# Shaping a nanobody against a Streptomyces dehydratase

How does a binder grip a surface where greasy and charged side chains lie side by side? This site on hydroxymyristoyl-ACP dehydratase from Streptomyces mixes phenylalanine, isoleucine and valine with arginines and acidic residues, across several strands and an adjoining loop. A binder has to cover the nonpolar parts without stranding the polar groups.

The target sequence is: MSAASPLGATELIRSGPSGAATAFDVPDDDPSIAGHYPGFNLMPGVYLVEAVDRTVRQWAGPGNEVELAALDRCRFHSPVHPGERVFADVSVERSASGLLCSAAVVTNRGRVADIRLRYRRKESP

The starting nanobody (VHH), 114 residues long, is: QVQLVESGGGLVQAGGSLRLSCAASGSTSNIIITGWYRQAPGKQRELVAAIDINGSANYADSVKGRFTLSRDNAKNTVYLQMNSLKPEDTAVYYCNVIAVPEYWGQGTQVTVSS

In silico complex, binder last:
């Protein structure tokens, strides 16, 4: 349970063999956003990474659980504000060691982040 | 794959109007956000307006109140109605679709004469 996260519930937009896209509502008055930047209502970039991670885990589904191994790229282009709707569009590439996930985080103000995550499958070492 | 075709640009007097169209084809069910960007000579490309899959639109401050986005889902087409045009609106206007990978149209020229 992510009680501290300002992201709303994961809303699936689409899912297919090569990836998934999701949406998240950012509440107007979330205390975690207000507390990070007094006087500024901006969502911290770590929650954009969380949005992508939720999308990958939803894409992978039960029985195909994965572990985040690395954050290969994280570029933040503009902040996300309370009350905005955030989309995470994730493309998944399979490799010998796990998954390589390339994501765009977007709003109706354009692309707000580019994120690349690397996962390993949950198997016995 | 998504292909984008812009149309509707041209030469117009200041105070006039134009309507740009962005027709999408291919894998259009993957489209989340369609946007219009513009680039004037010697300037960086800037967002003009974008509309998400739920119909929520956002506009640059410089065009707010003068430009309106709309979408025809049956035709997979997004329209940019540009009213009260000014010479500083002169630019190449590009349609953009946010997906992975991102897709761009070829651009359509808008020229506003004084």
């Amino acid at each position: 349970m992510s009680a501290a996260s300002p992201l709303g519930a994961t809303e699936l937009i689409r899912s297919g063999p090569s990836g998934a896209a999701t949406a998240f509502d950012v509440p107007d008055d979330d205390p975690s956003i207000a507390g990070h930047y007094p006087g500024f209502n901006l969502m911290p970039g770590v929650y954009l990474v969380e949005a992508v991670d939720r999308t990958v885990r939803q894409w992978a589904g039960p029985g195909n659980e994965v572990e985040l191994a690395a954050l290969d790229r994280c570029r933040f282009h503009s902040p996300v504000h309370p009350g905005e709707r955030v989309f995470a569009d994730v493309s998944v590439e399979r490799s010998a060691s796990g998954l390589l996930c390339s994501a765009a985080v977007v709003t109706n103000r354009g692309r707000v982040a580019d994120i690349r995550l690397r996962y390993r499958r949950k198997e016995s070492p | 794959q998504v292909q984008l075709v812009e149309s509707g640009g041209g030469l117009v007097q200041a105070g006039g109007s134009l309507r740009l169209s962005c027709a999408a084809s291919g894998s259009t069910s993957n489209i989340i956000i369609t946007g219009w960007y513009r680039q004037a000579p010697g300037k960086q490309r800037e967002l003009v307006a974008a509309i998400d899959i739920n119909g929520s639109a956002n506009y640059a401050d410089s065009v707010k109140g003068r430009f309106t986005l709309s979408r025809d889902n049956a035709k997979n087409t997004v329209y940019l109605q540009m009213n009260s045009l000014k010479p500083e609106d002169t630019a190449v206007y590009y349609c953009n679709v946010i997906a992975v990978p991102e897709y761009w149209g070829q651009g359509t020229q808008v020229t506003v004469s004084s």

Numbering runs sequentially along each chain and follows no antibody scheme. All structures and binding effects here are computed, not measured. Each design is compared with its parent, the best design up to that point.

## S56→D

Does S56→D favour binding or disfavour it?

It strongly disfavours it, by prediction. In the parent, S56 in CDR2 hydrogen-bonds to the target's N108 through both backbone and side chain. The variant yields no reliable complex, so its contacts are unknown, but a carboxylate may be a poor substitute for the small, neutral hydroxyl. S56 stays.

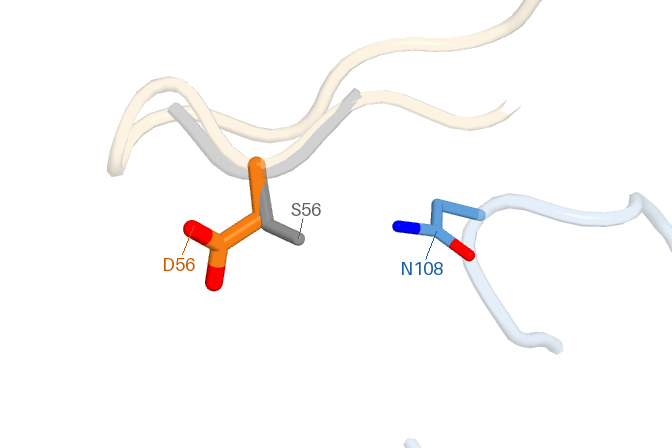
S56→D laid onto the parent's pose beside target N108, with the old side chain gray, the new one orange and target residues blue. These views use one predicted model apiece and draw its polar contacts as dashes; the description keeps to bonds found in a majority of the models.

## N30→K

How does the N30→K design compare with its parent in affinity?

It is predicted to fall far short. N30 in CDR1 rests against the target's R14 and hydrogen-bonds to it. With lysine, no trustworthy pose emerges, plausibly because a long, positive side chain is unwelcome beside an arginine. The change is dropped.

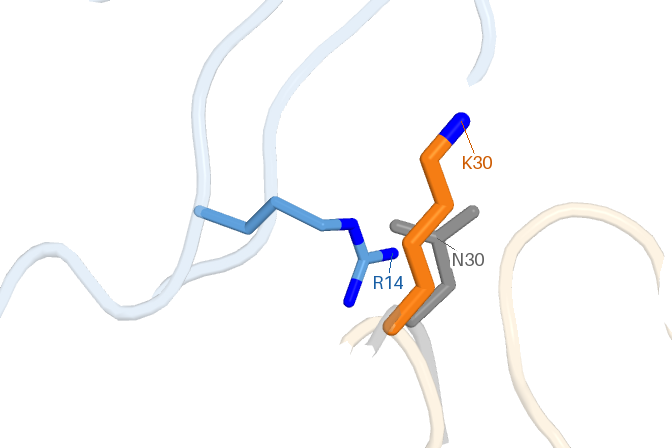
N30→K beside target R14.

## N54→F

True or false: N54→F would cost the binder some of its binding.

False; it is predicted to gain binding. N54 in CDR2 makes a hydrogen bond to the target's R85. Phenylalanine gives that up and lies against the target's I13, R85 and F87, while the binder's I53 also reaches I13. Covering this patch with a ring seems worth more than the polar bond. This design becomes the parent.

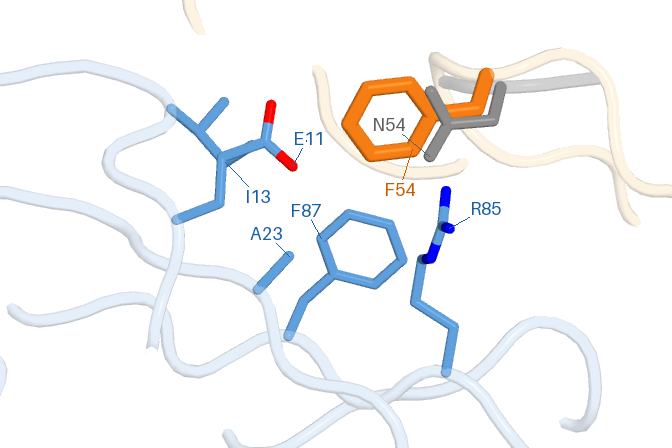
N54→F with target E11, I13, A23, R85 and F87.

## A57→L

Would A57→L hurt how this binder sticks to the target?

Yes, it is predicted to hurt. A57 in CDR2 only grazes the target's N108. L57 forms a backbone hydrogen bond to N108, while the binder's S56 loses its own. That exchange does not clearly explain the decline, though the larger side chain may unsettle the loop. A57 stays.

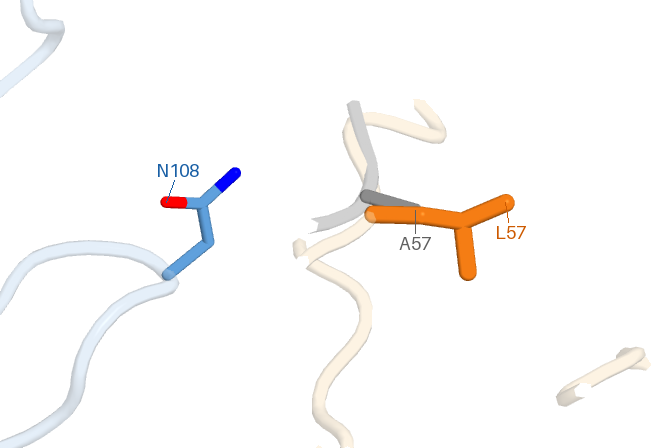
A57→L beside target N108.

## D52→N

What does D52→N do to the binder's recognition of the target?

Predicted recognition suffers badly. D52 in CDR2 sits against the target's F87. Asparagine keeps that contact and adds packing and a hydrogen bond with the target's N108. The binder's I33 and F54 also gain contacts, with target F87 and A23 respectively.

However, the binder's S56 loses its side-chain bond to N108, and its N58 switches from the backbone of N108 to the side chain. The aspartate may help hold this network in place, so the added contacts could come at the price of a better arrangement. D52 stays.

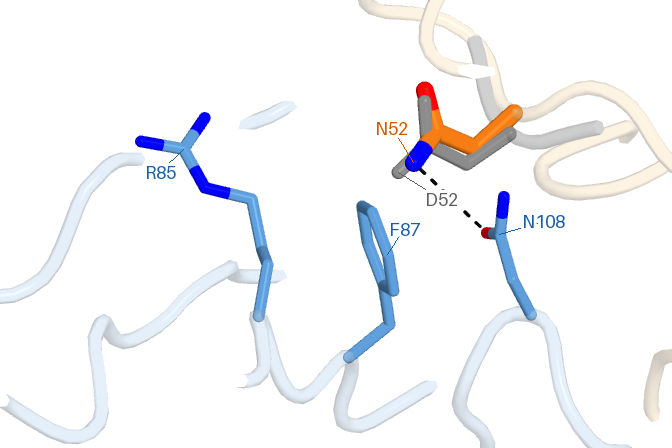
D52→N with target R85, F87 and N108.

## I33→T and A57→S

Do I33→T and A57→S together favour binding or disfavour it?

The prediction heavily disfavours them. In the parent, I33 in CDR1 presses on the target's V106 and T107, and A57 in CDR2 brushes the target's N108. The variant cannot be placed reliably. Losing nonpolar bulk at position 33 is a plausible cause, but the changes are not separated, and neither is kept.

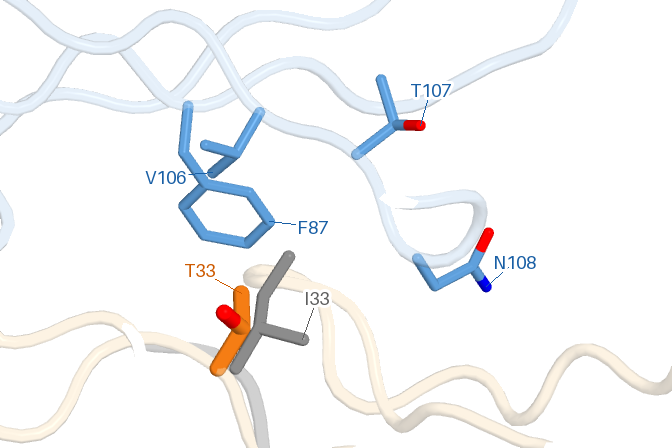
I33→T laid onto the parent's pose, with target F87, V106, T107 and N108.

## N30→S

How does affinity with N30→S compare with the parent's?

The two match closely in the prediction. Serine at this CDR1 position keeps the backbone hydrogen bond and the packing with the target's R14, losing only the side-chain bond. That bond therefore looks dispensable, which suggests lysine's trouble lies in its charge or length. The parent keeps N30.

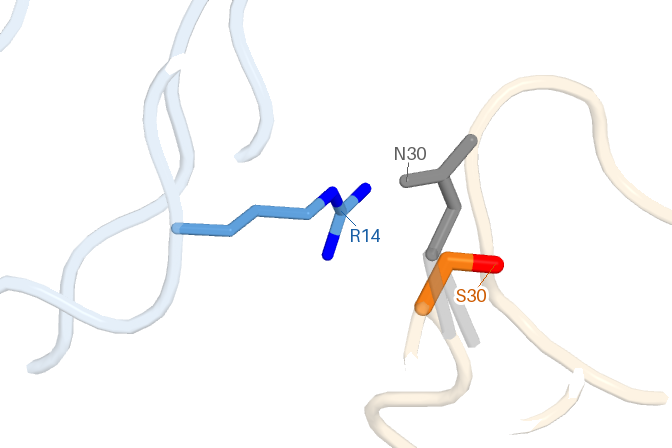
N30→S beside target R14.

## S29→T

True or false: S29→T would weaken binding.

False; binding is predicted to be retained. Serine and threonine alike only skim the target's R14 from the edge of CDR1, so the added methyl has little to cover. The binder's I33 picks up contact with target F87, to no evident benefit. The parent is unchanged.

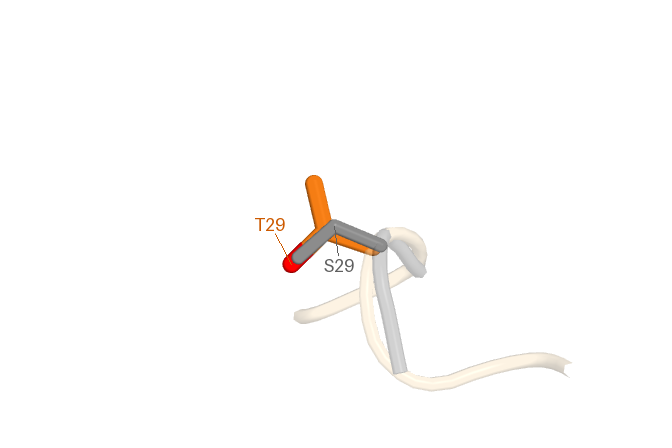
S29→T, with no target residue close enough to be drawn.

## D52→S

Would D52→S hurt the binder's hold?

Yes, it is predicted to hurt severely. Serine replaces the CDR2 aspartate that lies against the target's F87, and no dependable complex results. Since asparagine also fares poorly, the carboxylate itself may matter, perhaps by organising the loop or complementing the target's nearby R85. D52 stays.

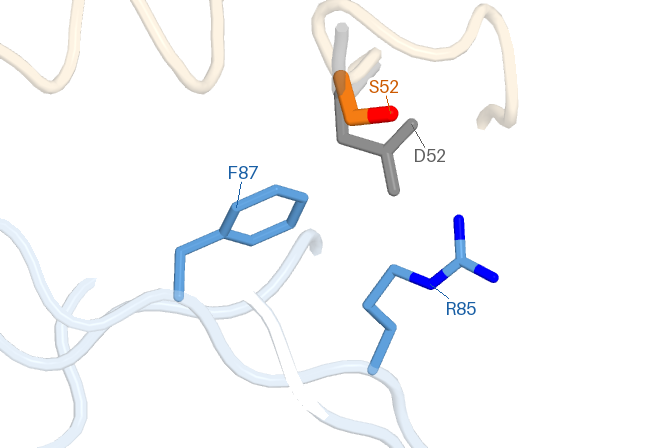
D52→S laid onto the parent's pose, with target R85 and F87.

## F54→Y and N58→D

How do F54→Y and N58→D affect recognition?

Recognition suffers greatly in the model. In the parent's CDR2, F54 covers the target's I13, R85 and F87, while N58 leans on the target's N108 and bonds to its backbone. The variant has no convincing pose. Tyrosine adds a hydroxyl that needs a partner, and aspartate lacks asparagine's hydrogen-bond donor. Either could be responsible, and both are dropped.

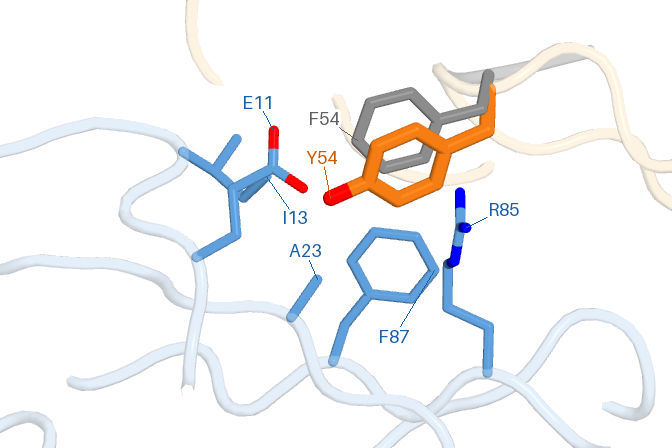
F54→Y laid onto the parent's pose, with target E11, I13, A23, R85 and F87.

## I98→Q

Is binding favoured or disfavoured by I98→Q?

It is favoured, according to the prediction. In the parent, I98 in CDR3 touches the target's V106. Glutamine preserves that contact, and also lies along the target's R111 and hydrogen-bonds to it. The binder's A99 gains a backbone bond to R111 and its I33 meets target F87, although its E102 loses a salt bridge with R111.

Glutamine probably suits this boundary because its carbon stem can meet the valine while its amide engages the arginine. This design becomes the parent.

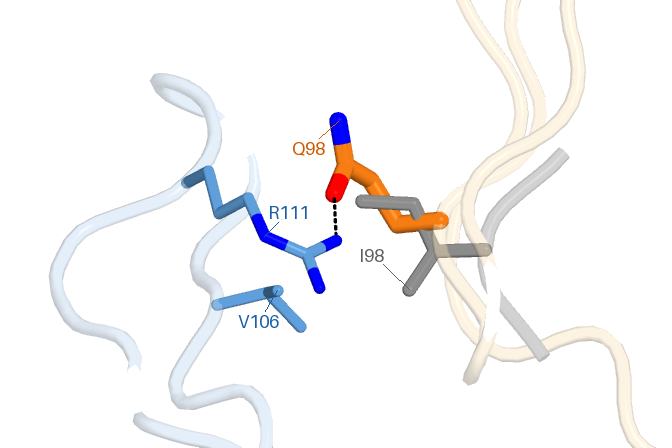
I98→Q with target V106 and R111.

## A57→T

Where does the A57→T design stand against its parent in affinity?

It is expected to be about level. Like alanine, threonine at this CDR2 position hardly reaches the target's N108. The binder's S56 loses its backbone bond to N108 without apparent cost, so that loss alone is unlikely to explain the leucine result. A57 stays.

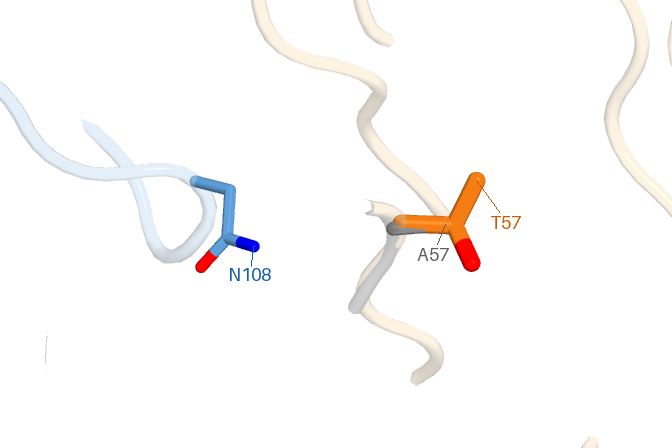
A57→T beside target N108.

## I53→F

True or false: I53→F would cost some binding.

True, binding is predicted to weaken. At this CDR2 position, isoleucine and phenylalanine both rest on the target's I13 and F87. The ring finds no new partner, and the contacts do not explain the decline. The change is dropped.

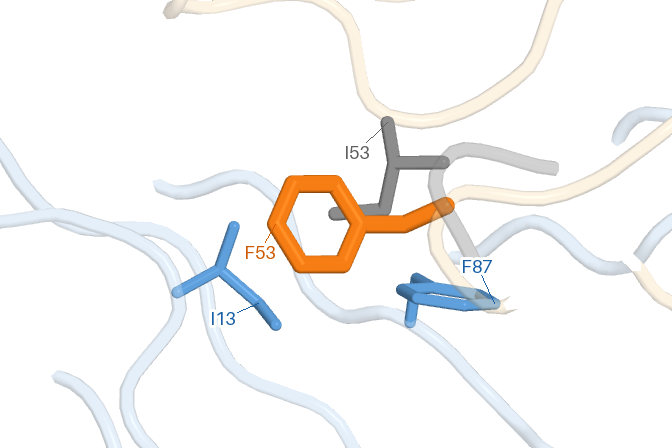
I53→F with target I13 and F87.

## I53→Y and A99→G

Would I53→Y with A99→G hurt how the binder sticks?

No, the pair is predicted to help. Y53 in CDR2 covers the target's I13 and F87, as isoleucine does, and G99 in CDR3 keeps the backbone bond to the target's R111. The gains appear next door: the binder's F54 reaches target A23, and its V100 touches target V90 and forms a backbone hydrogen bond to target D89.

Glycine may let CDR3 settle closer to the strand, and tyrosine's hydroxyl may suit a partly exposed position. Neither change is tested alone, so the credit belongs to the pair. This design becomes the parent.

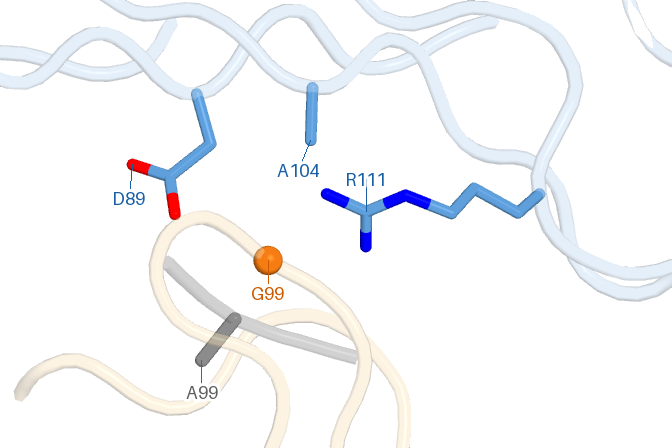
A99→G with target D89, A104 and R111.

## I32→V

What is the effect of I32→V on recognition?

Modelled recognition suffers. I32 in CDR1 spans the target's I13, F87 and D89, whereas valine, a carbon shorter, reaches only F87. The binder's V100 also gives up packing with target D89 and V90 and meets target A104. Isoleucine's extra reach seems to fill this space better, and I32 stays.

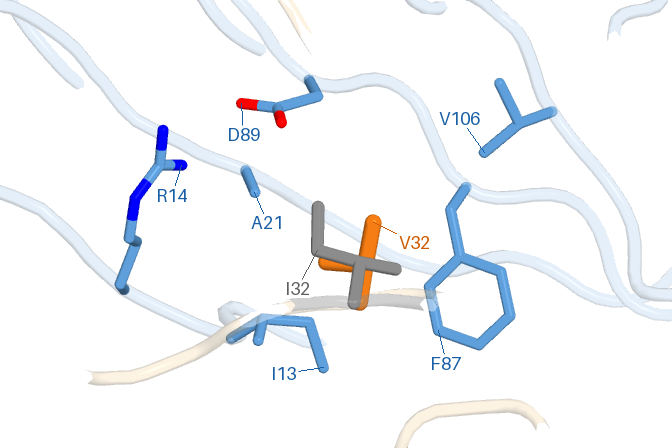
I32→V with target I13, R14, A21, F87, D89 and V106.

## A50→S and S56→N

Does combining A50→S with S56→N favour binding or disfavour it?

The prediction disfavours it. Both changes lie in CDR2, facing the target's N108. Position 50 trades packing for a hydrogen bond to the backbone of N108, while N56 loses serine's hydrogen bonds and scarcely makes contact. The binder's N30 also regains a backbone bond to target R14. The losses at 56 may outweigh these gains, though the pair cannot be disentangled. Neither change is kept.

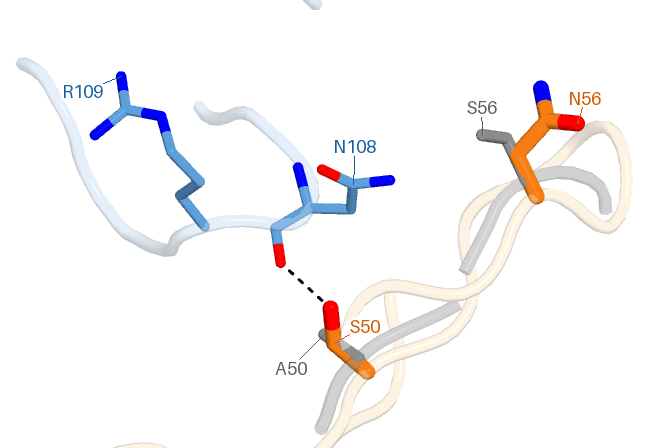
A50→S and S56→N with target N108 and R109.

## D52→G and F54→L

How does a design with D52→G and F54→L compare with the parent in affinity?

It falls far below it in the prediction. In the parent's CDR2, D52 meets the target's F87, and F54 spreads across the target's E11, A23, R85 and F87. No credible complex is found for the variant. Glycine removes the carboxylate and leucine removes the flat ring, so either or both could be at fault. The parent stands.

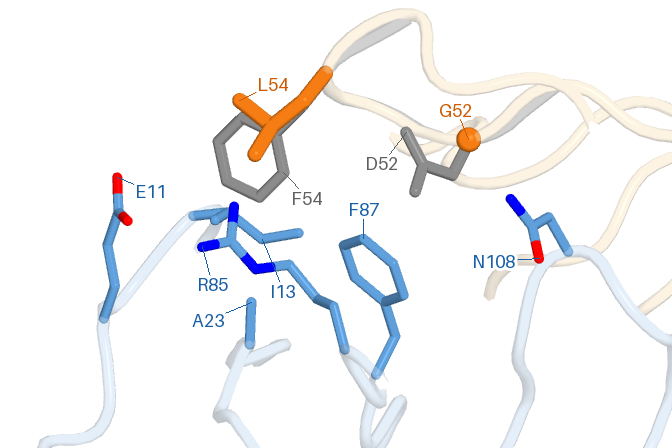
D52→G and F54→L laid onto the parent's pose, with target E11, I13, A23, R85, F87 and N108.

## The resulting design

The best design carries I53→Y, N54→F, I98→Q and A99→G. It is predicted to bind far better than the starting nanobody, and its interface is modelled with confidence.

Its sequence is: QVQLVESGGGLVQAGGSLRLSCAASGSTSNIIITGWYRQAPGKQRELVAAIDYFGSANYADSVKGRFTLSRDNAKNTVYLQMNSLKPEDTAVYYCNVQGVPEYWGQGTQVTVSS

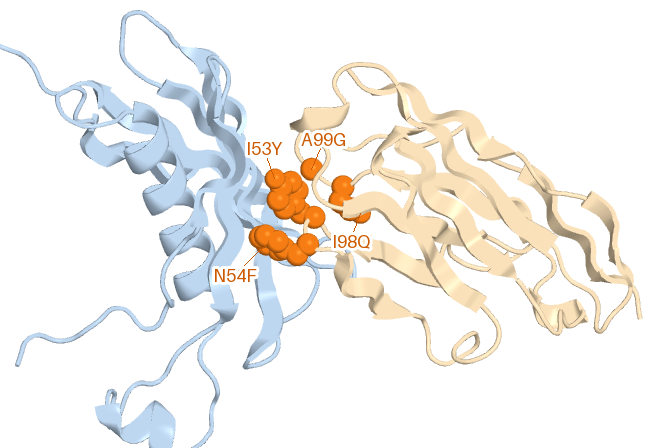
The whole final complex, with the target pale blue, the binder pale orange and the side chains that differ from the start as orange spheres.

## What does this target want from a binder?

The predictions favour broad nonpolar cover around the target's F87, supplied by the binder's I32, I33, Y53 and F54. Position 54 does well with phenylalanine, and position 32 prefers isoleucine to the shorter valine. Tyrosine at 53 is supported only in company with G99, and phenylalanine there is unfavourable.

Around the target's N108, they favour keeping the binder's small or neutral polar residues A50, S56 and N58, along with the neighbouring D52. Every design that replaces that aspartate fares far worse. In CDR3, they favour glutamine at 98 to span the target's V106 and R111, with the backbones of the binder's G99 and V100 bonding to target R111 and D89.

Binder positions 29, 30 and 57 tolerate some small, neutral replacements without gain. The predictions argue against lysine at 30, facing the target's R14, as well as aspartate at 56 and leucine at 57. They also caution against judging a change by its new contacts alone, since it may displace the ones its neighbours make.